Replacements in a nanobody modelled against a YCII-related domain protein

The target is a YCII-related domain-containing protein from Pseudomonadota, and the sequence used may represent one domain of it. The site is a mostly helical surface where aromatic and other nonpolar side chains lie among charged ones.

Target sequence: MMIFAVLFEDDFARAVEIRRRFMPEHLSFLERHGSAILTAGPLRDVAGEPMGGLWLVDAEDADSVSKLIEADPFWPVGLRRSHRILEWQRVFHQGRTLAPTAPTIETRNPPPLPGKGLEA

Starting nanobody sequence: QVQLVESGGGLVQPGGSLRLSCAASGFTFSDDAMIWVRQAPGKGPEWIAYIFEDETAFRDDSTKGRFTISRDNAKNTLYLQMTSLKPEDTALYYCARPTTKRPGGYYRGPGTQVTVSS

Predicted structure:
């Protein structure tokens, strides 16, 4: 289980119209997937113009995140010009530093010795 | 590979009804959201209805409740029940499955023509 950040860039020319028209369907989608989509919201610049969106998603892998993006009504109507799926680790929350969520695996192969010849 | 094949279109008089079907293959249909889109001559694509894998559905207000989307996951089939058809409903109707392989993208079928004329 990992947390992913999804950064969306929207089609600025169409974003206001698309969001007004399809927001109810988008919110219903978010509620249906609320166990995985931990938080979601639009991004705006300081002038209030739409820039995109941000999700934090609890998922097993990036392919699971892609399935959620595909299920969002905003996707097929063309709101999202691009997206990035990034692993995210919460290290500070509510005024406290947190321990890493994925500590070192106890069973590790030792690294290969440096300088041994690369065989052909 | 994703394959979608629509059927059930045709010529119908105003006030009539049609039921469109979309046969799906090449993906796990029961896991995916599906949409119906129409495109009238000289116009861009128009989103009509959206259905989640659990059959929860949305409809665009432009059809004013005359169109109902549904699915049968056991048969890998998507449906659009259209009633009270009007001449402005004349369009190519196609089903679509969203994909992240391109921005704003979806796979679609070739569509089925619906013509509403007296």
């Amino acid at each position: 289980m990992m947390i992913f950040a999804v950064l969306f860039e929207d089609d600025f020319a169409r974003a206001v119209e698309i969001r007004r028209r399809f927001m109810p369907e988008h919110l219903s989608f978010l509620e249906r997937h609320g166990s995985a989509i931990l938080t979601a919201g639009p991004l705006r610049d300081v002038a209030g113009e739409p820039m995109g969106g941000l999700w934090l998603v609890d998922a097993e892998d990036a392919d699971s995140v892609s399935k959620l993006i595909e299920a969002d009504p905003f996707w097929p109507v063309g709101l999202r010009r691009s997206h990035r799926i990034l692993e995210w680790q919460r290290v500070f929350h509510q005024g406290r530093t947190l321990a890493p969520t994925a500590p070192t695996i106890e069973t590790r192969n030792p690294p290969p010795l440096p300088g041994k010849g690369l065989e052909a | 590979q994703v394959q979608l094949v629509e059927s059930g279109g045709g010529l119908v008089q105003p006030g009539g009804s049609l039921r469109l079907s979309c046969a799906a293959s090449g993906f796990t249909f029961s896991d995916d959201a599906m949409i119906w889109v129409r495109q009238a001559p000289g116009k861009g694509p128009e989103w009509i209805a959206y259905i989640f894998e659990d059959e929860t559905a949305f409809r665009d207000d432009s059809t004013k409740g005359r169109f109902t989307i549904s699915r049968d996951n056991a048969k890998n089939t998507l449906y659009l029940q259209m009633t009270s058809l009007k001449p402005e409903d004349t369009a190519l109707y196609y089903c679509a499955r969203p994909t992240t392989k391109r921005p704003g993208g979806y796979y679609r079928g070739p569509g089925t023509q619906v013509t509403v004329s007296s």

All structures and outcomes here are computed predictions, not laboratory measurements. Residues are numbered sequentially along each chain, without an antibody numbering scheme. Each design is compared with the parent sequence, the best one up to that point.

In the starting model, the binder's CDR2 loop lies against target Phe29, Arg32 and Ala71, while CDR3 meets Glu70 and Trp75. Binder Trp47, in the framework, rests on target Phe22.

With T100M in CDR3, computed binding goes down. Binder Thr100 fits against target Ile69, Glu70, Trp75 and His83, and hydrogen bonds to Glu70 through both backbone and side chain. The methionine design has no reliable placement, but a longer side chain without a hydroxyl plausibly suits this niche less well.

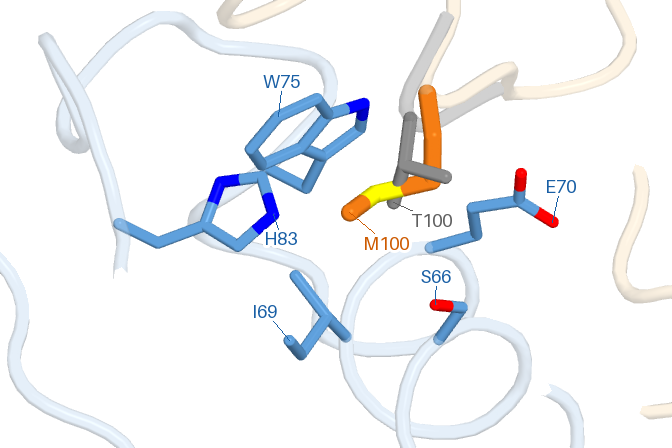
T100M, with the old side chain in gray, the new one in orange, and target Ser66, Ile69, Glu70, Trp75 and His83 in blue. Throughout, dashed lines are the polar contacts of just the one model drawn; the discussion ignores those that don't recur across predictions.

The design combining P98I, T99V and T100W comes out far behind in the prediction. In the parent, binder Pro98 touches target Glu70, and Thr99 makes a backbone hydrogen bond to target Trp75. The new contacts are uncertain. Losing proline's rigidity or crowding the Thr100 niche could each contribute.

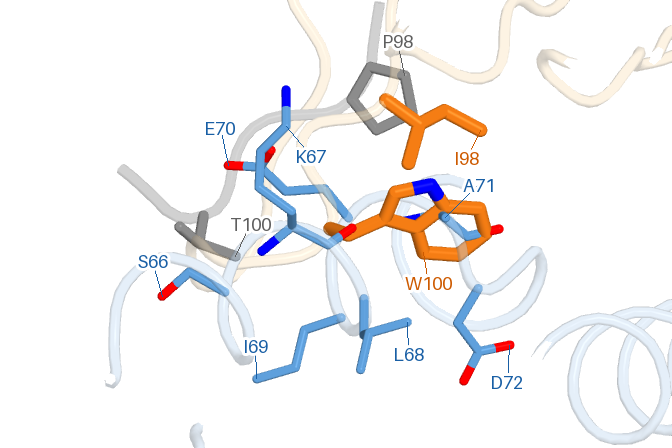
T100W and P98I laid onto the parent's pose, beside target residues Ser66 to Asp72.

Predicted affinity decreases sharply with R102H and G105D. Binder Arg102 only grazes target Trp75, whereas Gly105 forms a backbone hydrogen bond with it. No dependable complex emerges, so it remains an inference that the loop needs glycine's small size or flexibility.

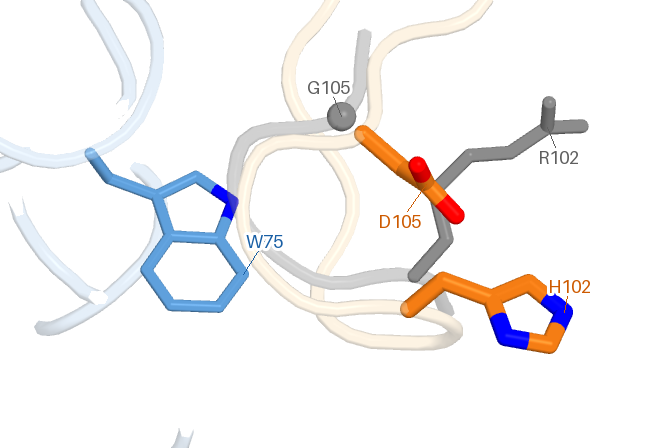
R102H and G105D beside target Trp75.

T99R alone lowers computed binding. Binder Thr99 holds target Trp75 through a backbone hydrogen bond, which arginine could in principle keep, yet the design cannot be placed with confidence. The long, charged side chain may disturb the loop shape behind that bond.

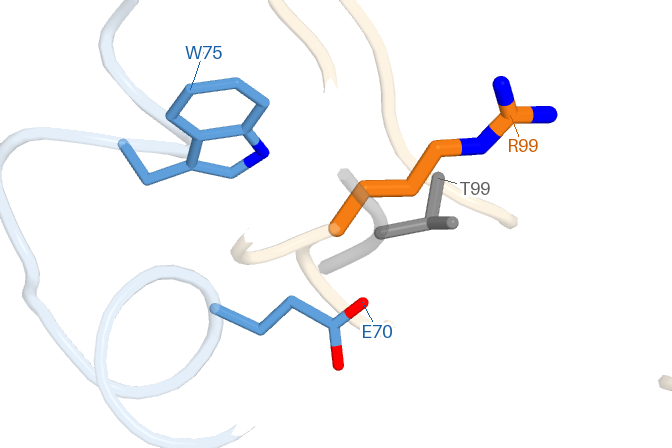
T99R laid onto the parent's pose, with target Glu70 and Trp75.

R102E with G104N comes out behind in the prediction. Binder Arg102 and Gly104 both skim target Trp75, and Gly104 also lies close to Pro76, Gly78 and Arg80. These light contacts do not explain the result, and the new arrangement is unresolved.

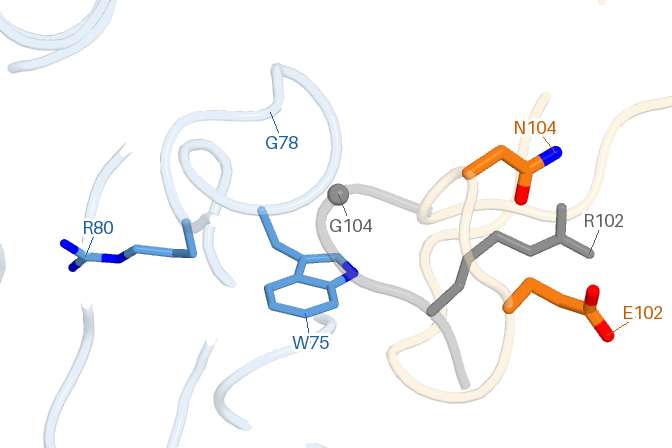
G104N and R102E laid onto the parent's pose, with target Trp75, Gly78 and Arg80.

When G104E, G105K and Y106V are combined, computed binding goes down steeply, leaving no trustworthy pose. Binder Tyr106 has only marginal contact with target Pro76 in the parent. Both glycines near target Trp75 acquire long, charged side chains, which may hinder the turn of CDR3.

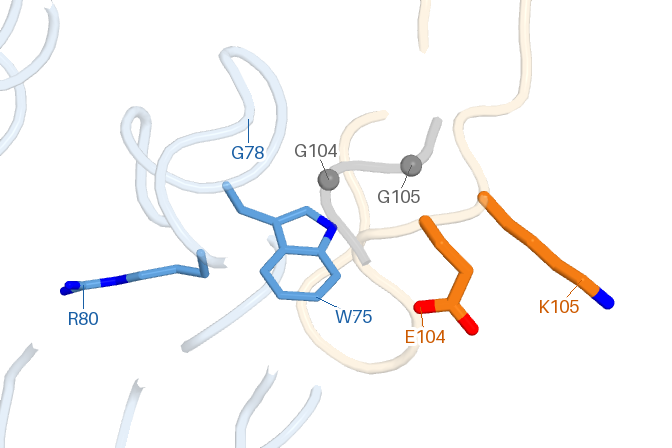
G104E and G105K laid onto the parent's pose, with target Trp75, Gly78 and Arg80.

P98L, G104E and Y106L together give a large decrease in predicted affinity. The replaced binder residues lie by target Glu70, Trp75 and Pro76, and their successors cannot be located reliably. Removing both a proline and a glycine may change the loop's preferred shape. The starting nanobody remains the parent sequence.

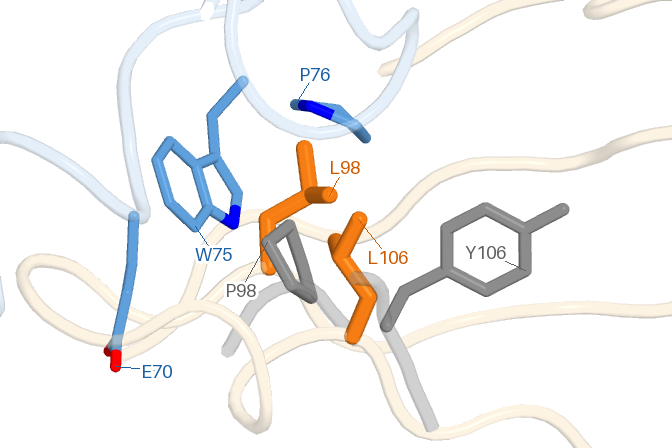
Y106L and P98L laid onto the parent's pose, with target Glu70, Trp75 and Pro76.

With E55I in CDR2, computed binding goes up greatly. Binder Glu55 has no stable target contact, whereas Ile55 nestles against target Glu25, Ser28, Phe29 and Arg32. The aromatic ring and the carbon-rich stems of its neighbors probably offer a nonpolar patch, where an acid would be costly to bury and repelled by Glu25.

The binder also shifts. Its Phe52 leaves target Arg32 for His33 and Ala71, its Tyr50 gains target Pro76, and its Phe58 releases target Glu25 and Ser28. This design becomes the parent sequence.

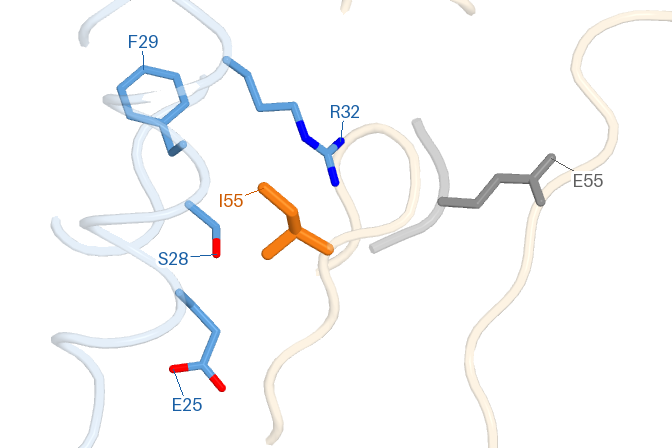
E55I with the old binder laid onto the new pose, beside target Glu25, Ser28, Phe29 and Arg32.

T100H comes out behind this parent in the prediction. Binder His100 keeps the hydrogen bonds to target Glu70 and touches Ser66, but gives up threonine's contacts with Ile69, Trp75 and His83. Binder Pro103 gains contact with target Arg81. Hydrogen bonding alone apparently cannot substitute for a close fit in this niche.

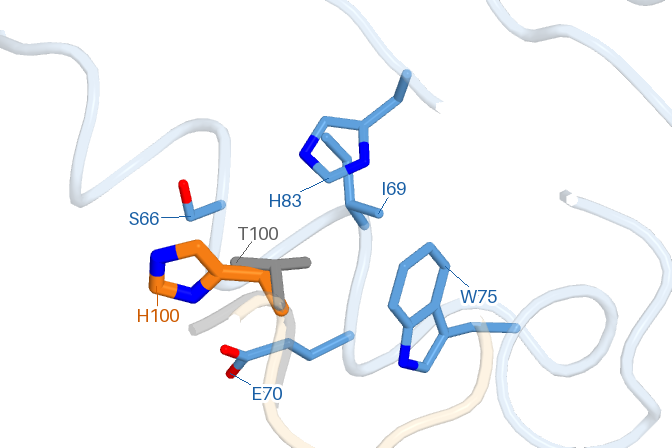
T100H with target Ser66, Ile69, Glu70, Trp75 and His83.

I55D strongly decreases predicted affinity. Binder Asp55, like the original glutamate, finds no lasting partner. The pose shifts, returning binder Phe52 to target Arg32 and binder Phe58 to target Glu25 and Ser28, while binder Ala33 and Phe52 lose target Ala71. Both acids thus point to a preference for nonpolar packing at position 55.

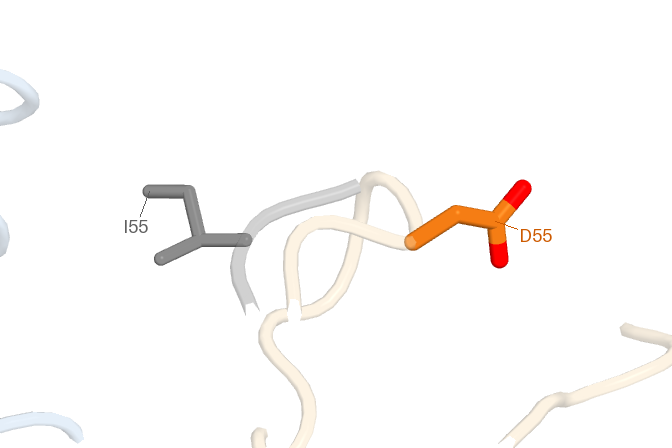
I55D with the old binder laid onto the new pose, and no target residue near enough to draw.

For E53D, I55E and T99A together, computed binding falls a long way. In the parent, binder Glu53 forms a salt bridge with target Arg32, and Thr99 has its backbone bond to target Trp75. The new pose is uncertain. Losing Ile55 is the likeliest cause, given its effect alone, though the other replacements may contribute.

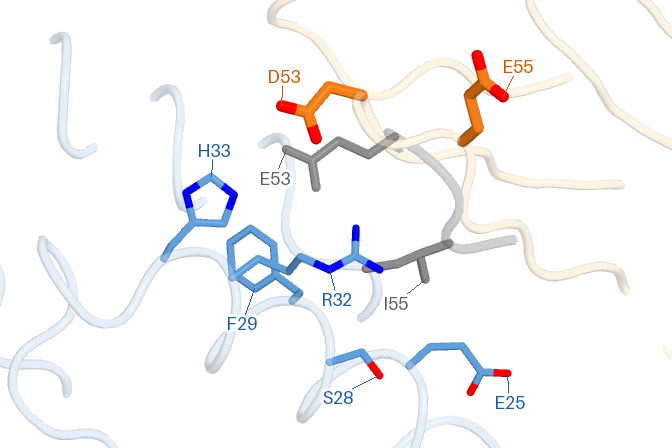
I55E and E53D laid onto the parent's pose, with target Glu25, Ser28, Phe29, Arg32 and His33.

A design carrying D31T, Y50R and T100V comes out far behind in the prediction, without a credible placement. Binder Asp31 merely brushes target Lys67, but Tyr50 hydrogen bonds to the backbone of target Ala71 and lies against Pro73 and Pro76. Arginine may match those prolines less well than an aromatic ring, and valine lacks the hydroxyl that binder Thr100 offers target Glu70.

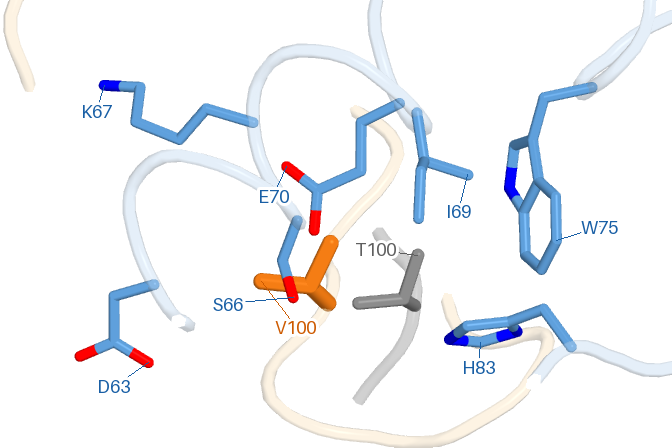
T100V laid onto the parent's pose, with target residues including Ile69, Glu70, Trp75 and His83.

With D31K, E53D and D54G, predicted affinity increases. Binder Lys31 makes no persistent contact. Positions 53 and 54 both give up salt bridges to target Arg32, but binder Asp53 forms a backbone hydrogen bond with it and a hydrogen bond with target His33, while Gly54 hardly meets Arg32. Glycine may free the loop to make these bonds, although no replacement can be credited separately. All three pass into the parent sequence.

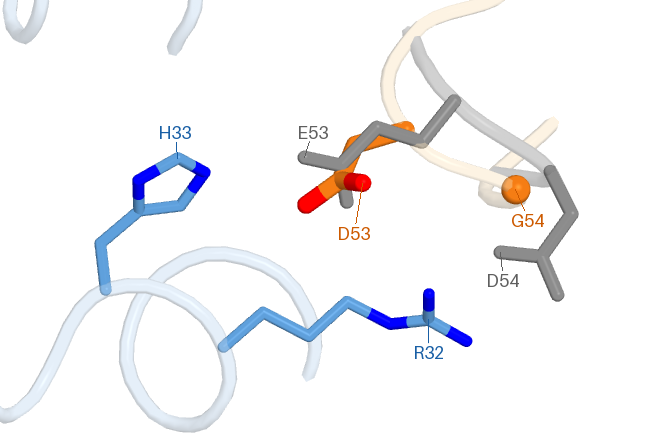
E53D and D54G with target Arg32 and His33.

F58V, T100V and G104L send computed binding sharply down. Binder Val58 loses the backbone hydrogen bond of Phe58 to target Arg21, and Leu104 loses glycine's faint contacts with target Trp75 and Arg80. Binder Val100 preserves threonine's packing and backbone bond but not its side-chain bond to target Glu70. New hydrogen bonds from binder Thr99 to Glu70 and binder Gly105 to Trp75 evidently do not compensate, and the cause cannot be narrowed to one position.

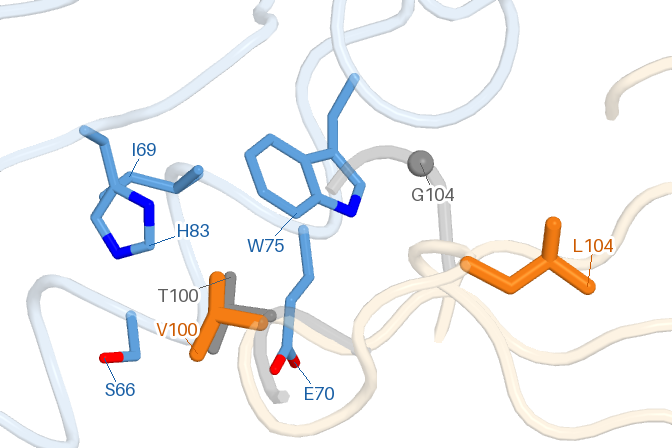
T100V and G104L with target Ser66, Ile69, Glu70, Trp75 and His83.

Pairing F52T with R102E greatly decreases predicted affinity. Binder Phe52 spans target Phe29, His33 and Ala71, whereas Thr52 reaches only Ala71. Binder Glu102 is as peripheral to target Trp75 as arginine, though binder Arg97 loses a salt bridge to target Glu70. The missing aromatic ring is a plausible cause, but the charge reversal may also matter.

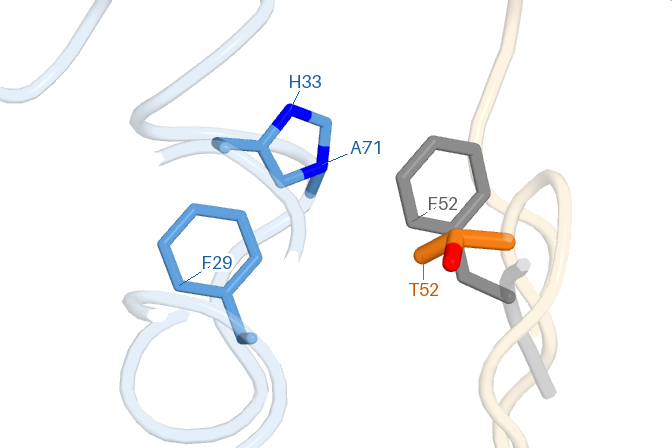
F52T with target Phe29, His33 and Ala71.

D32Y with D53E comes out ahead in the prediction. Binder Glu53 keeps the bonds that aspartate makes to target Arg32 and His33. In CDR1, Tyr32 trades a salt bridge with target Lys67 for glancing contact with Lys67 and Glu70. Binder Arg97 loses both its like-charge approach to Lys67 and its salt bridge to Glu70, and binder Phe52 leaves His33. Reduced repulsion may help, but the contacts do not clearly explain the gain. Both replacements are carried forward.

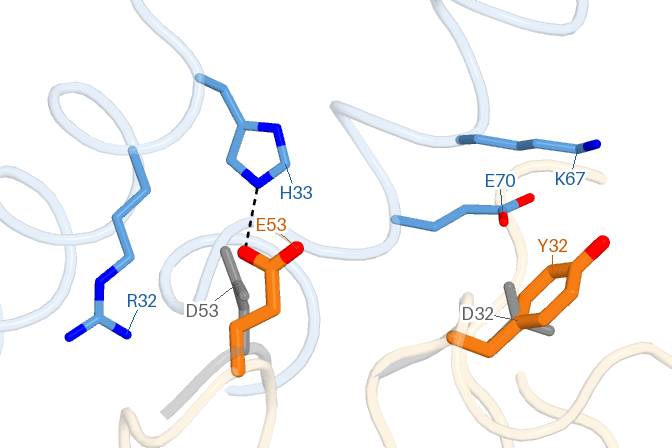
D53E and D32Y with target Arg32, His33, Lys67 and Glu70.

Computed binding drops steeply with Y32R, F52S and E53Y. The binder's new Arg32 pairs with target Glu70 but presses against the similarly charged Lys67. Binder Ser52 loses target Phe29 and scarcely reaches Ala71, while binder Tyr53 lies against target Arg32 and His33 without the hydrogen bond to His33. Binder Tyr50 adds packing with target Ala71 and Asp72. The result again suggests, without isolating it, a need for the ring at position 52.

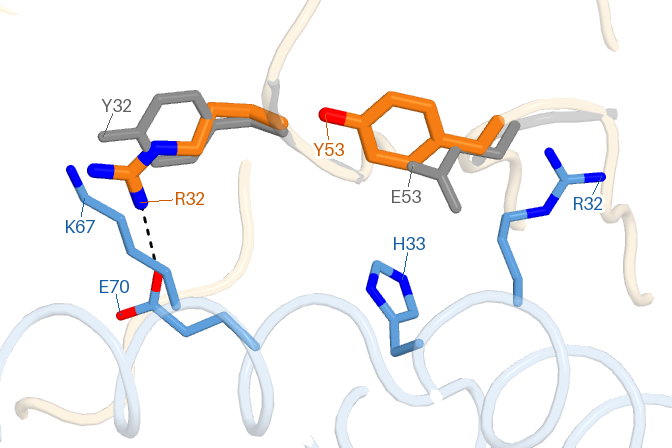
E53Y and Y32R with target Arg32, His33, Lys67 and Glu70.

G54E decreases predicted affinity. Binder Glu54 forms a salt bridge with target Arg32, which glycine only grazes, and binder Phe52 regains target His33. However, binder Glu53 loses its backbone hydrogen bond to Arg32. As with the earlier removal of Asp54, the loop geometry that glycine allows may be worth more than a charge pair.

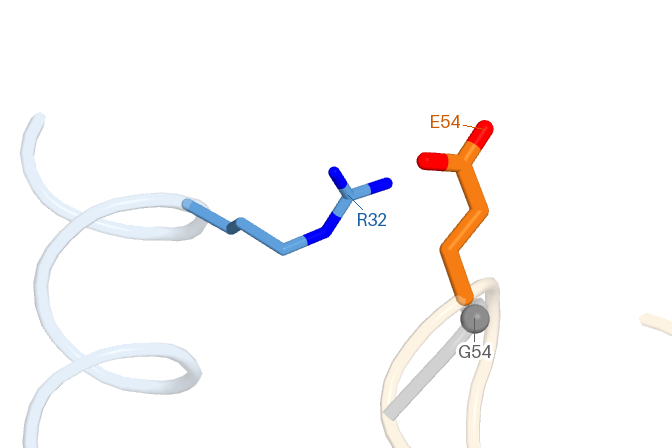
G54E beside target Arg32.

The best design overall is the one produced by D32Y and D53E. It differs from the start by D31K, D32Y, D54G and E55I, position 53 having returned to glutamate. It comes out far ahead of the start in the prediction, with a confidently modelled interface.

Final nanobody sequence: QVQLVESGGGLVQPGGSLRLSCAASGFTFSKYAMIWVRQAPGKGPEWIAYIFEGITAFRDDSTKGRFTISRDNAKNTLYLQMTSLKPEDTALYYCARPTTKRPGGYYRGPGTQVTVSS

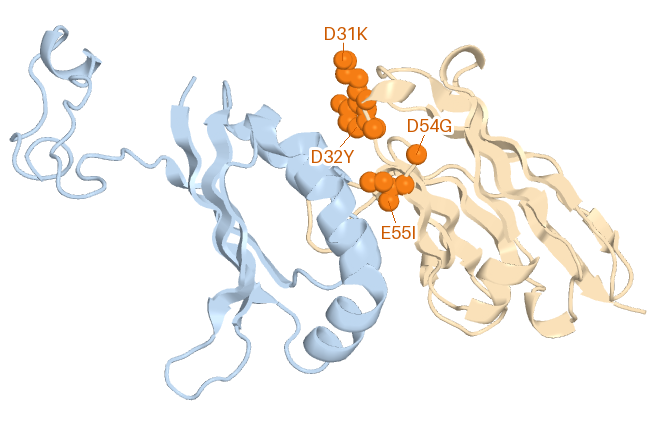
The whole final complex, with the target in pale blue, the binder in pale orange, and side chains that differ from the start as orange spheres.

Against this target, the predictions favor a nonpolar side chain at binder position 55, where isoleucine covers the patch around target Phe29 and gives the clearest isolated gain. They also favor aromatic Tyr50 and Phe52 near target Ala71 and an acid at position 53 that hydrogen bonds to target His33, although that evidence comes from combined replacements. Glycine is preferred to glutamate at position 54. In CDR3, Thr100 supplies both a compact fit beside target Trp75 and a hydroxyl for Glu70, supported by the backbone bond from binder Thr99 to Trp75.

Further modelled contacts come from positions left unvaried. Binder Ala33 meets target Ala71, Ile35 meets target Pro76, Trp47 and Ala57 cover target Phe22, and Asp61 pairs with target Arg21. The predictions disfavor acids at binder position 55, larger residues at 100 and arginine at 99. Less certainly, they disfavor small polar residues at 52 and replacement of Pro98, Gly104 or Gly105. An added salt bridge is not enough to raise predicted affinity here when it comes at the expense of packing or a backbone hydrogen bond.